Mutants of a nanobody designed against a GreA/GreB C-terminal domain protein

The starting design was a 122-residue nanobody modelled against a largely β-stranded surface of the transcription elongation factor GreA/GreB C-terminal domain-containing protein of Falsihalocynthiibacter arcticus. All structures, and the effect of every sequence change, were computed rather than measured. Residues are numbered sequentially along each chain.

Target sequence: MALRVSIILLYRRCRFFSGKFVVAFGAEVDVMAEDDTRRTFRIVGEDEADPAHGLIAPYSPLGDALLSAELGSIVEWRKPAGTVDLVIVAIRFP

Starting nanobody: QVQLVESGGGLVQPGGSLRLSCAASGFTGPIVVRGWYRQAPGKQRELVARFDSSGVIKYADSVKGRFTISGDNAKNTVYLQMNSLKPEDTAVYYCNAISLTGSPYTTAERYWGQGTQVTVSS

Modelled complex:
């Protein structure tokens, strides 16, 4: 029991798998589009979501695209106007 | 200083072939994505081909079956083999790379070359 709790706590603080930073629930993520436009999003619970302020639910199209993405990878965000490729340029866990 | 230097562009007849090269130098972190984009006059820059460090390759639909992206790790160089060229392929072709940055590597940056002109014309 104690070992399981310690491992879970370490995973939550580090968000570190296979020596790489990945997007997880609660992460703050900076992305860059092909036109060098930068944006910041944070993945939050559904009851805290506020897309106008960059707070997105994990099950939204953008949240789903970002979850488990690695630093430096490209994800596709499907918007009404078409699909936009986003580079993951920073991942933080506030 | 990070540099991406394209070469291999030029004038070619429809149906011809060209091979573009992009040599990378000055990177202090691992390059995790490499690719080619192109921009024709009056159009937005568009993806042509890219691959990541896991070997996943993506091509634009307009070039599938005609273009092949490859790399040479020993020379830190990425190539674009362009076969069956069409006038619609006329554009400036830009090399692109994404590398991990910082100490430790906690950020990533995208880099562009200066471009090489490809013109397909009779």

In CDR1, Val32 rested on target Gly72, and framework Tyr37 lay against target Glu34. In CDR2, Arg50 covered target Ile74 and formed a salt bridge with target Asp85, while Lys58 paired with target Glu76. CDR3 spread across the target's Phe21, Met32, Leu71, Gly72, Ile74 and Val87, with a backbone hydrogen bond to its Val89 and a salt bridge to its Arg38. Each mutant was made from, and compared with, the best design so far, called the parent sequence.

1. Y105F and R110N altered CDR3, where Tyr105 grazed target Phe21 and Leu71, and Arg110 lay against target Met32. The nanobody was predicted to bind far less readily, and the mutations were dropped. No reliable pose emerged. Asparagine may have been too short to replace arginine, although loss of the tyrosine hydroxyl could also have contributed.

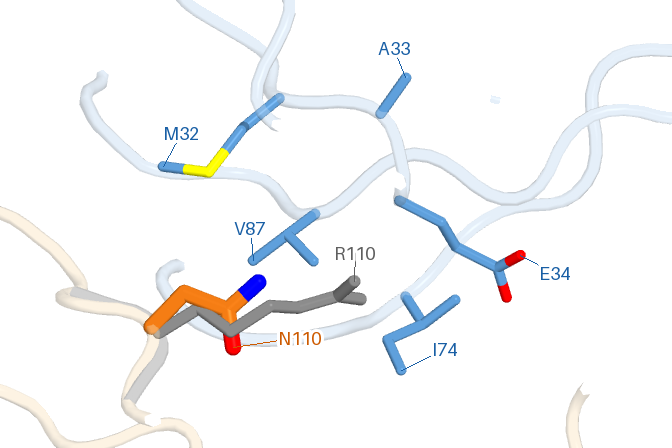
R110N laid onto the parent pose near target Met32, Glu34 and Val87, with the old side chain gray, the new one orange and target residues blue. Throughout, dashed lines are the polar contacts of just the one model drawn; the discussion ignores those that don't recur across predictions.

2. L100V and T107K changed CDR3 residues Leu100, which contacted target Leu71, and Thr107, which brushed target Leu71, Val89 and Ala90. The modelled grip neither tightened nor loosened, so the parent sequence stood. In a shifted pose, Val100 met target Val89 and Lys107 found no stable partner. Binder Arg50 gained a salt bridge to target Glu34, while binder Ile98 left target Gly72 and Ile74; such gains and losses may have cancelled.

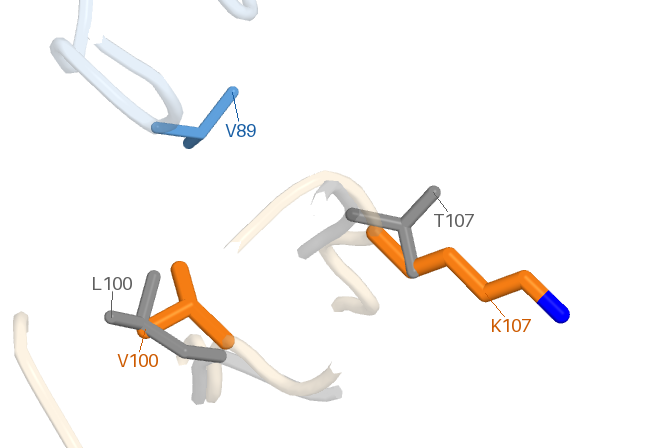
L100V and T107K with target Val89, the parent laid onto the new pose.

3. R50L and R110L replaced the CDR2 arginine on target Ile74 and Asp85 and the CDR3 arginine on target Met32. The computed effect on binding was a large reduction, and neither was kept. The complex could not be modelled with confidence. Leucine lacks arginine's reach and charge, which may have mattered at either site.

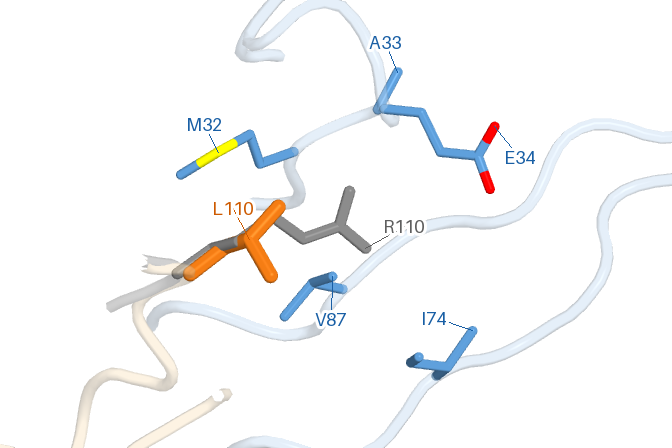
R110L laid onto the parent pose near target Met32, Glu34 and Val87.

4. T106M and A108M lengthened two CDR3 side chains. Thr106 had touched target Phe21, while Ala108 had touched target Leu71 and bonded backbone to backbone with target Val89. The pair was a predicted setback and was discarded. Met106 reached target Ile7 and Tyr11; Met108 lay on target Leu71 and Val89, its backbone now bonding to target Arg38. The added bulk may have forced the accompanying shift in pose, which took binder Ile98 off target Gly72 and Ile74.

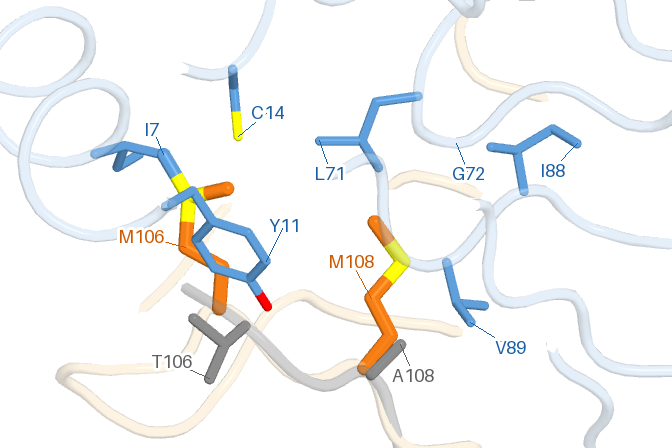
T106M and A108M near target Ile7, Tyr11, Leu71 and Val89, the parent laid onto the new pose.

5. V33I and R50Y changed Val33 in CDR1, which skimmed target Gly72 and Ile74, and Arg50, the partner of target Ile74 and Asp85. The mutant was expected to bind about as before and was not adopted. Ile33 settled on target Ser73 and Ile74, and Tyr50 kept Ile74 covered. Binder Lys58 took over the salt bridge to target Asp85, which perhaps compensated for the missing arginine.

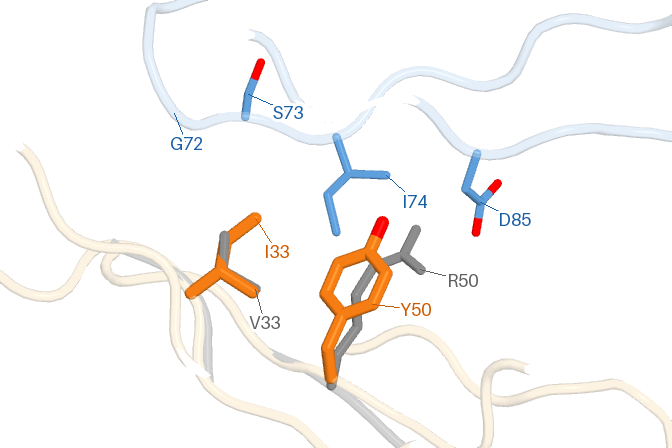
V33I and R50Y beside target Ser73, Ile74 and Asp85.

6. E109Y replaced the CDR3 glutamate that formed a salt bridge with target Arg38. The predicted grip tightened, and this mutant became the parent sequence. The nanobody adopted a different pose, in which Tyr109 made no lasting contact with the target. Its own contacts therefore did not explain the gain; the old salt bridge may have held the nanobody in a less favorable position.

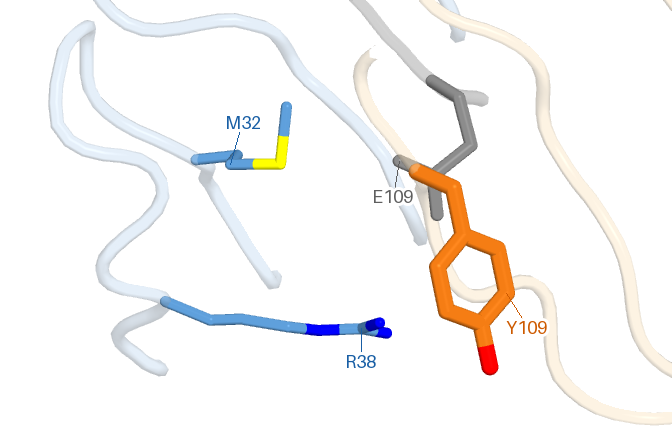
E109Y with target Met32 and Arg38.

7. V33M and T106D changed Val33, now seated on target Ile74 and Val87, and Thr106, now without a stable partner. The effect on modelled binding was a large reduction, and both were discarded. Met33 only grazed target Ile74, while the Asp106 backbone bonded to target Arg38. A compact, branched side chain may have fitted the hydrophobic patch better than methionine, though the new negative charge could also have been costly.

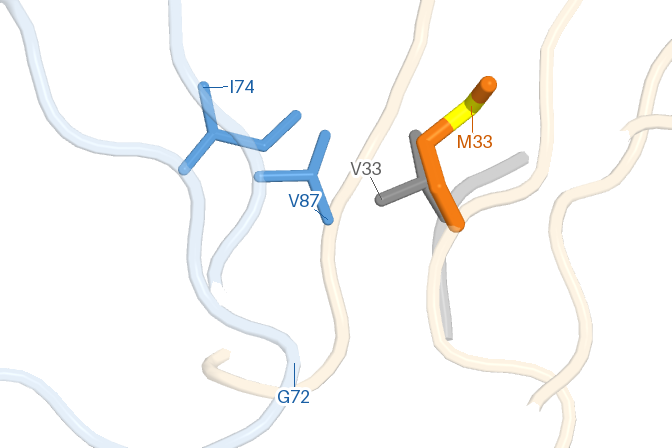
V33M near target Gly72, Ile74 and Val87.

8. S53A and A108G trimmed CDR2 and CDR3. Ser53 had lain on target Gly72 and hydrogen-bonded to the target backbone from Leu71 to Ser73; Ala108 had rested on target Val89. The pair was a predicted improvement, and both were carried forward. The pose shifted, with Ala53 retaining the contact and backbone bond to target Gly72, the Gly108 backbone bonding to target Arg38, and binder Ile98 settling on target Val87. The serine hydroxyl appeared dispensable, and glycine may have let CDR3 seat more closely, but the two effects were not separated.

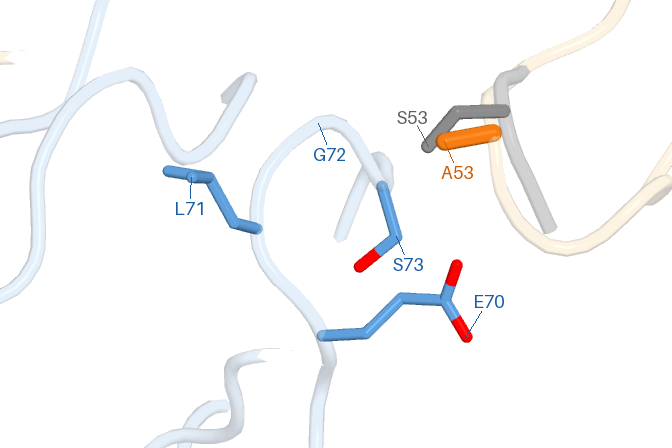
S53A beside target Glu70, Leu71, Gly72 and Ser73.

9. T106I changed a CDR3 residue in only glancing contact with target Asp30, Val89 and Ala90. The nanobody was predicted to bind about as readily as before, and the parent sequence was retained. Ile106 merely brushed target Val89 and Ala90, so the extra hydrophobic surface probably had little to bury against.

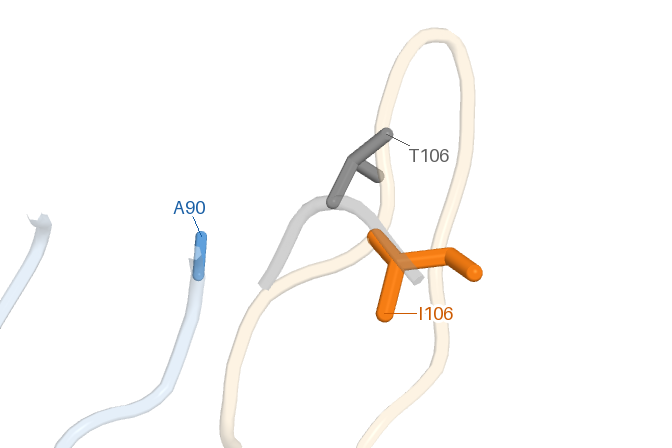
T106I near target Ala90.

10. R50Q and R110G removed two arginines. Arg50 now bridged target Glu34 and Asp85 while covering Ile74; Arg110 paired with target Asp36 and bonded to the backbone of target Ala33. The computed grip loosened sharply, and the mutant was set aside. No dependable pose was found, plausibly because this acidic surface had lost its positive partners. Neither mutation could be blamed alone.

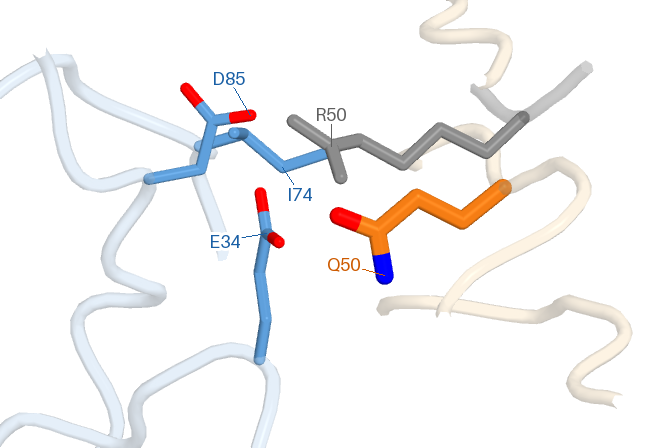
R50Q near target Glu34, Ile74 and Asp85.

11. V32N made a polar residue of the CDR1 valine lying on target Gly72. The predicted effect on binding was a large reduction, and valine was kept. Asn32 still touched target Gly72, but binder Thr107 lost its hydrogen bond to target Arg38, while binder Lys58 gained a salt bridge to target Glu76. An amide may have been costly to bury where a nonpolar group had sat.

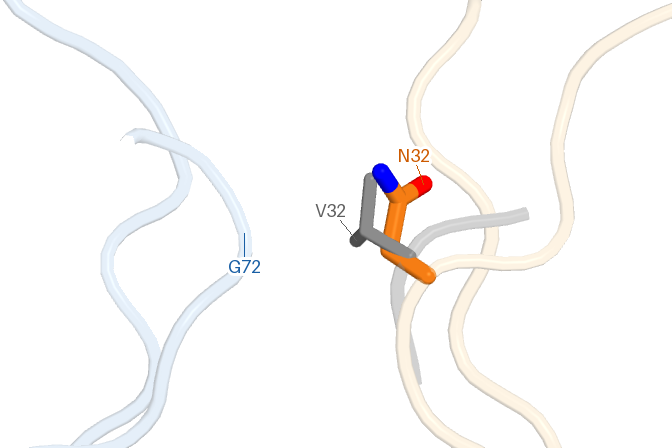
V32N against target Gly72.

12. A53V and G102F enlarged Ala53 in CDR2, which lay on target Gly72 and bonded to its backbone, and Gly102 in CDR3, which had no regular contact. The pair was a computed improvement and entered the parent sequence. Val53 lost the backbone bond but spread across target Glu70, Gly72 and Ser73. Phe102 just reached target Leu71, and binder Thr106 closed onto target Ala90. Broader packing was a plausible cause, though neither mutation was tested alone.

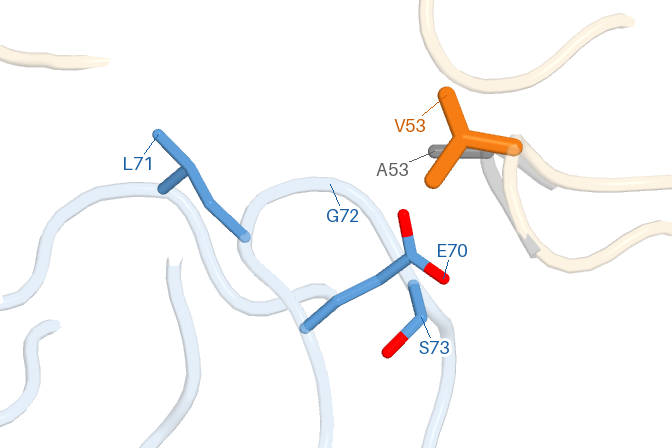
A53V beside target Glu70, Gly72 and Ser73.

13. S54A removed a hydroxyl from a CDR2 residue that skirted target Glu70 and Ser73. Modelled binding was essentially unchanged, and serine stayed. Ala54 touched the same residues just as lightly, suggesting that the hydroxyl contributed little at this edge of the interface.

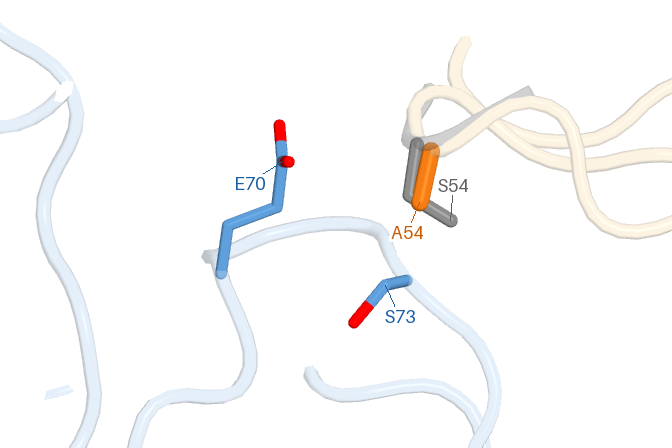
S54A near target Glu70 and Ser73.

14. T106V and T107F replaced the CDR3 threonines that lay on target Ala90 and hydrogen-bonded to target Arg38, respectively. The expected grip loosened greatly, and neither was retained. Val106 kept the Ala90 contact, whereas Phe107 leaned on Arg38 without a hydrogen bond. Since isoleucine had been tolerated at position 106, the bulky ring and lost bond at 107 were the likelier cause.

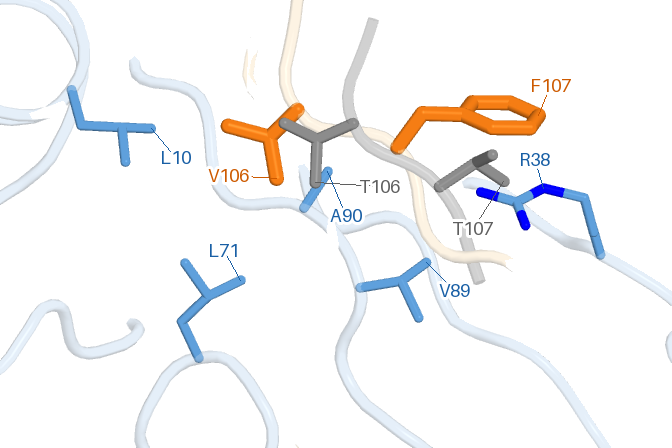
T106V and T107F near target Arg38, Val89 and Ala90.

15. G108L added a side chain to the CDR3 glycine whose backbone bonded to target Arg38. The effect on predicted binding was a large reduction, so glycine remained. No credible pose was obtained. The loop may have lacked room for leucine, or needed glycine's backbone flexibility, in keeping with the earlier setback involving methionine here.

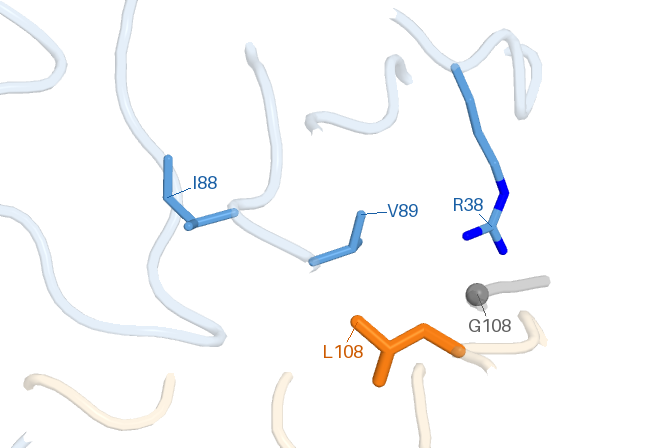
G108L near target Arg38, Ile88 and Val89.

16. R50K and D52Y altered CDR2. Arg50 had engaged target Glu34, Ile74 and Asp85, while Asp52 had lain on target Ser73 and Ile74 and bonded to the Ile74 backbone. The pair was predicted to be a major setback and was dropped. Lys50 paired only with target Glu34, and Tyr52 touched Ile74 without the hydrogen bond. Binder Val33 and Val53 also lost contacts, despite gains at binder Val56 and Lys58. Lysine probably could not span both acids, and tyrosine may have crowded its neighbors.

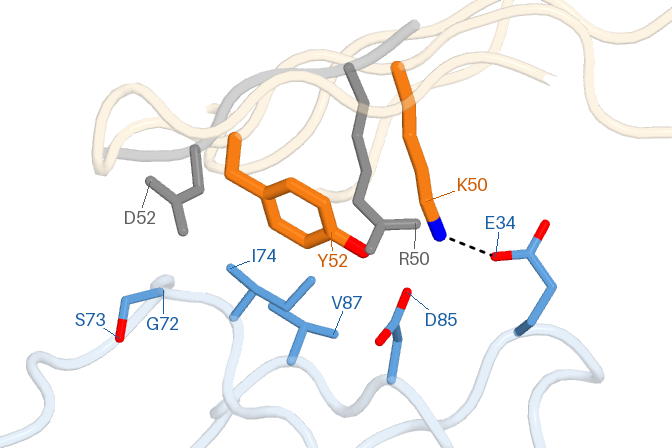
R50K and D52Y near target Glu34, Ser73, Ile74 and Asp85.

The best design was mutant 12, which differed from the start by S53V, G102F, A108G and E109Y. It was predicted to bind far better than the starting nanobody, with a confidently modelled interface.

Final nanobody: QVQLVESGGGLVQPGGSLRLSCAASGFTGPIVVRGWYRQAPGKQRELVARFDVSGVIKYADSVKGRFTISGDNAKNTVYLQMNSLKPEDTAVYYCNAISLTFSPYTTGYRYWGQGTQVTVSS

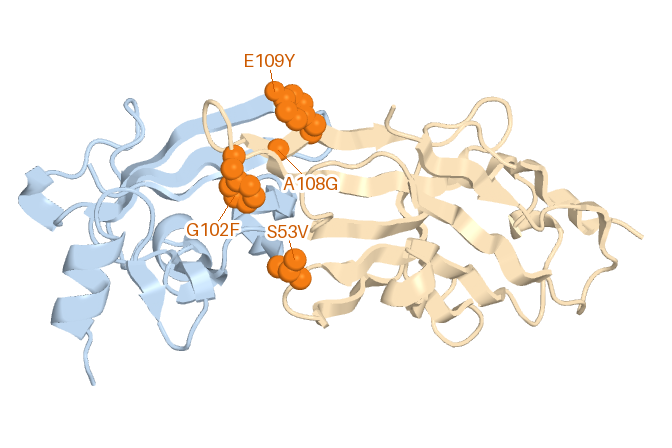
The final complex, with the target pale blue, the nanobody pale orange and the side chains differing from the start as orange spheres.

Overall, the predictions favored compact nonpolar side chains over the target's hydrophobic strands and the Leu71–Gly72 turn. Binder Val32 and Val53 covered target Gly72, Val33 sat on target Ile74 and Val87, Ile98 on target Met32 and Val87, and Leu100 on target Leu71 and Val89. Around this core they favored long, basic side chains facing the target's acids: binder Arg50 for Glu34 and Asp85, Lys58 for Asp85, and Arg110 for Asp36. Every mutant lacking Arg110 fared far worse, although each carried a second mutation.

Small hydrogen-bonding residues suited the remaining sites, with binder Asp52 on the target Ile74 backbone, and binder Thr107 and Gly108 on target Arg38. Binder positions 54 and 106 tolerated modest changes, and tyrosine was preferred to glutamate at 109 despite the lost salt bridge. The predictions argued against asparagine at 32 and a large side chain at 108 and, less certainly because the mutations were paired, against methionine at 33, aromatic rings at 52 or 107, and leucine, glutamine or lysine at 50.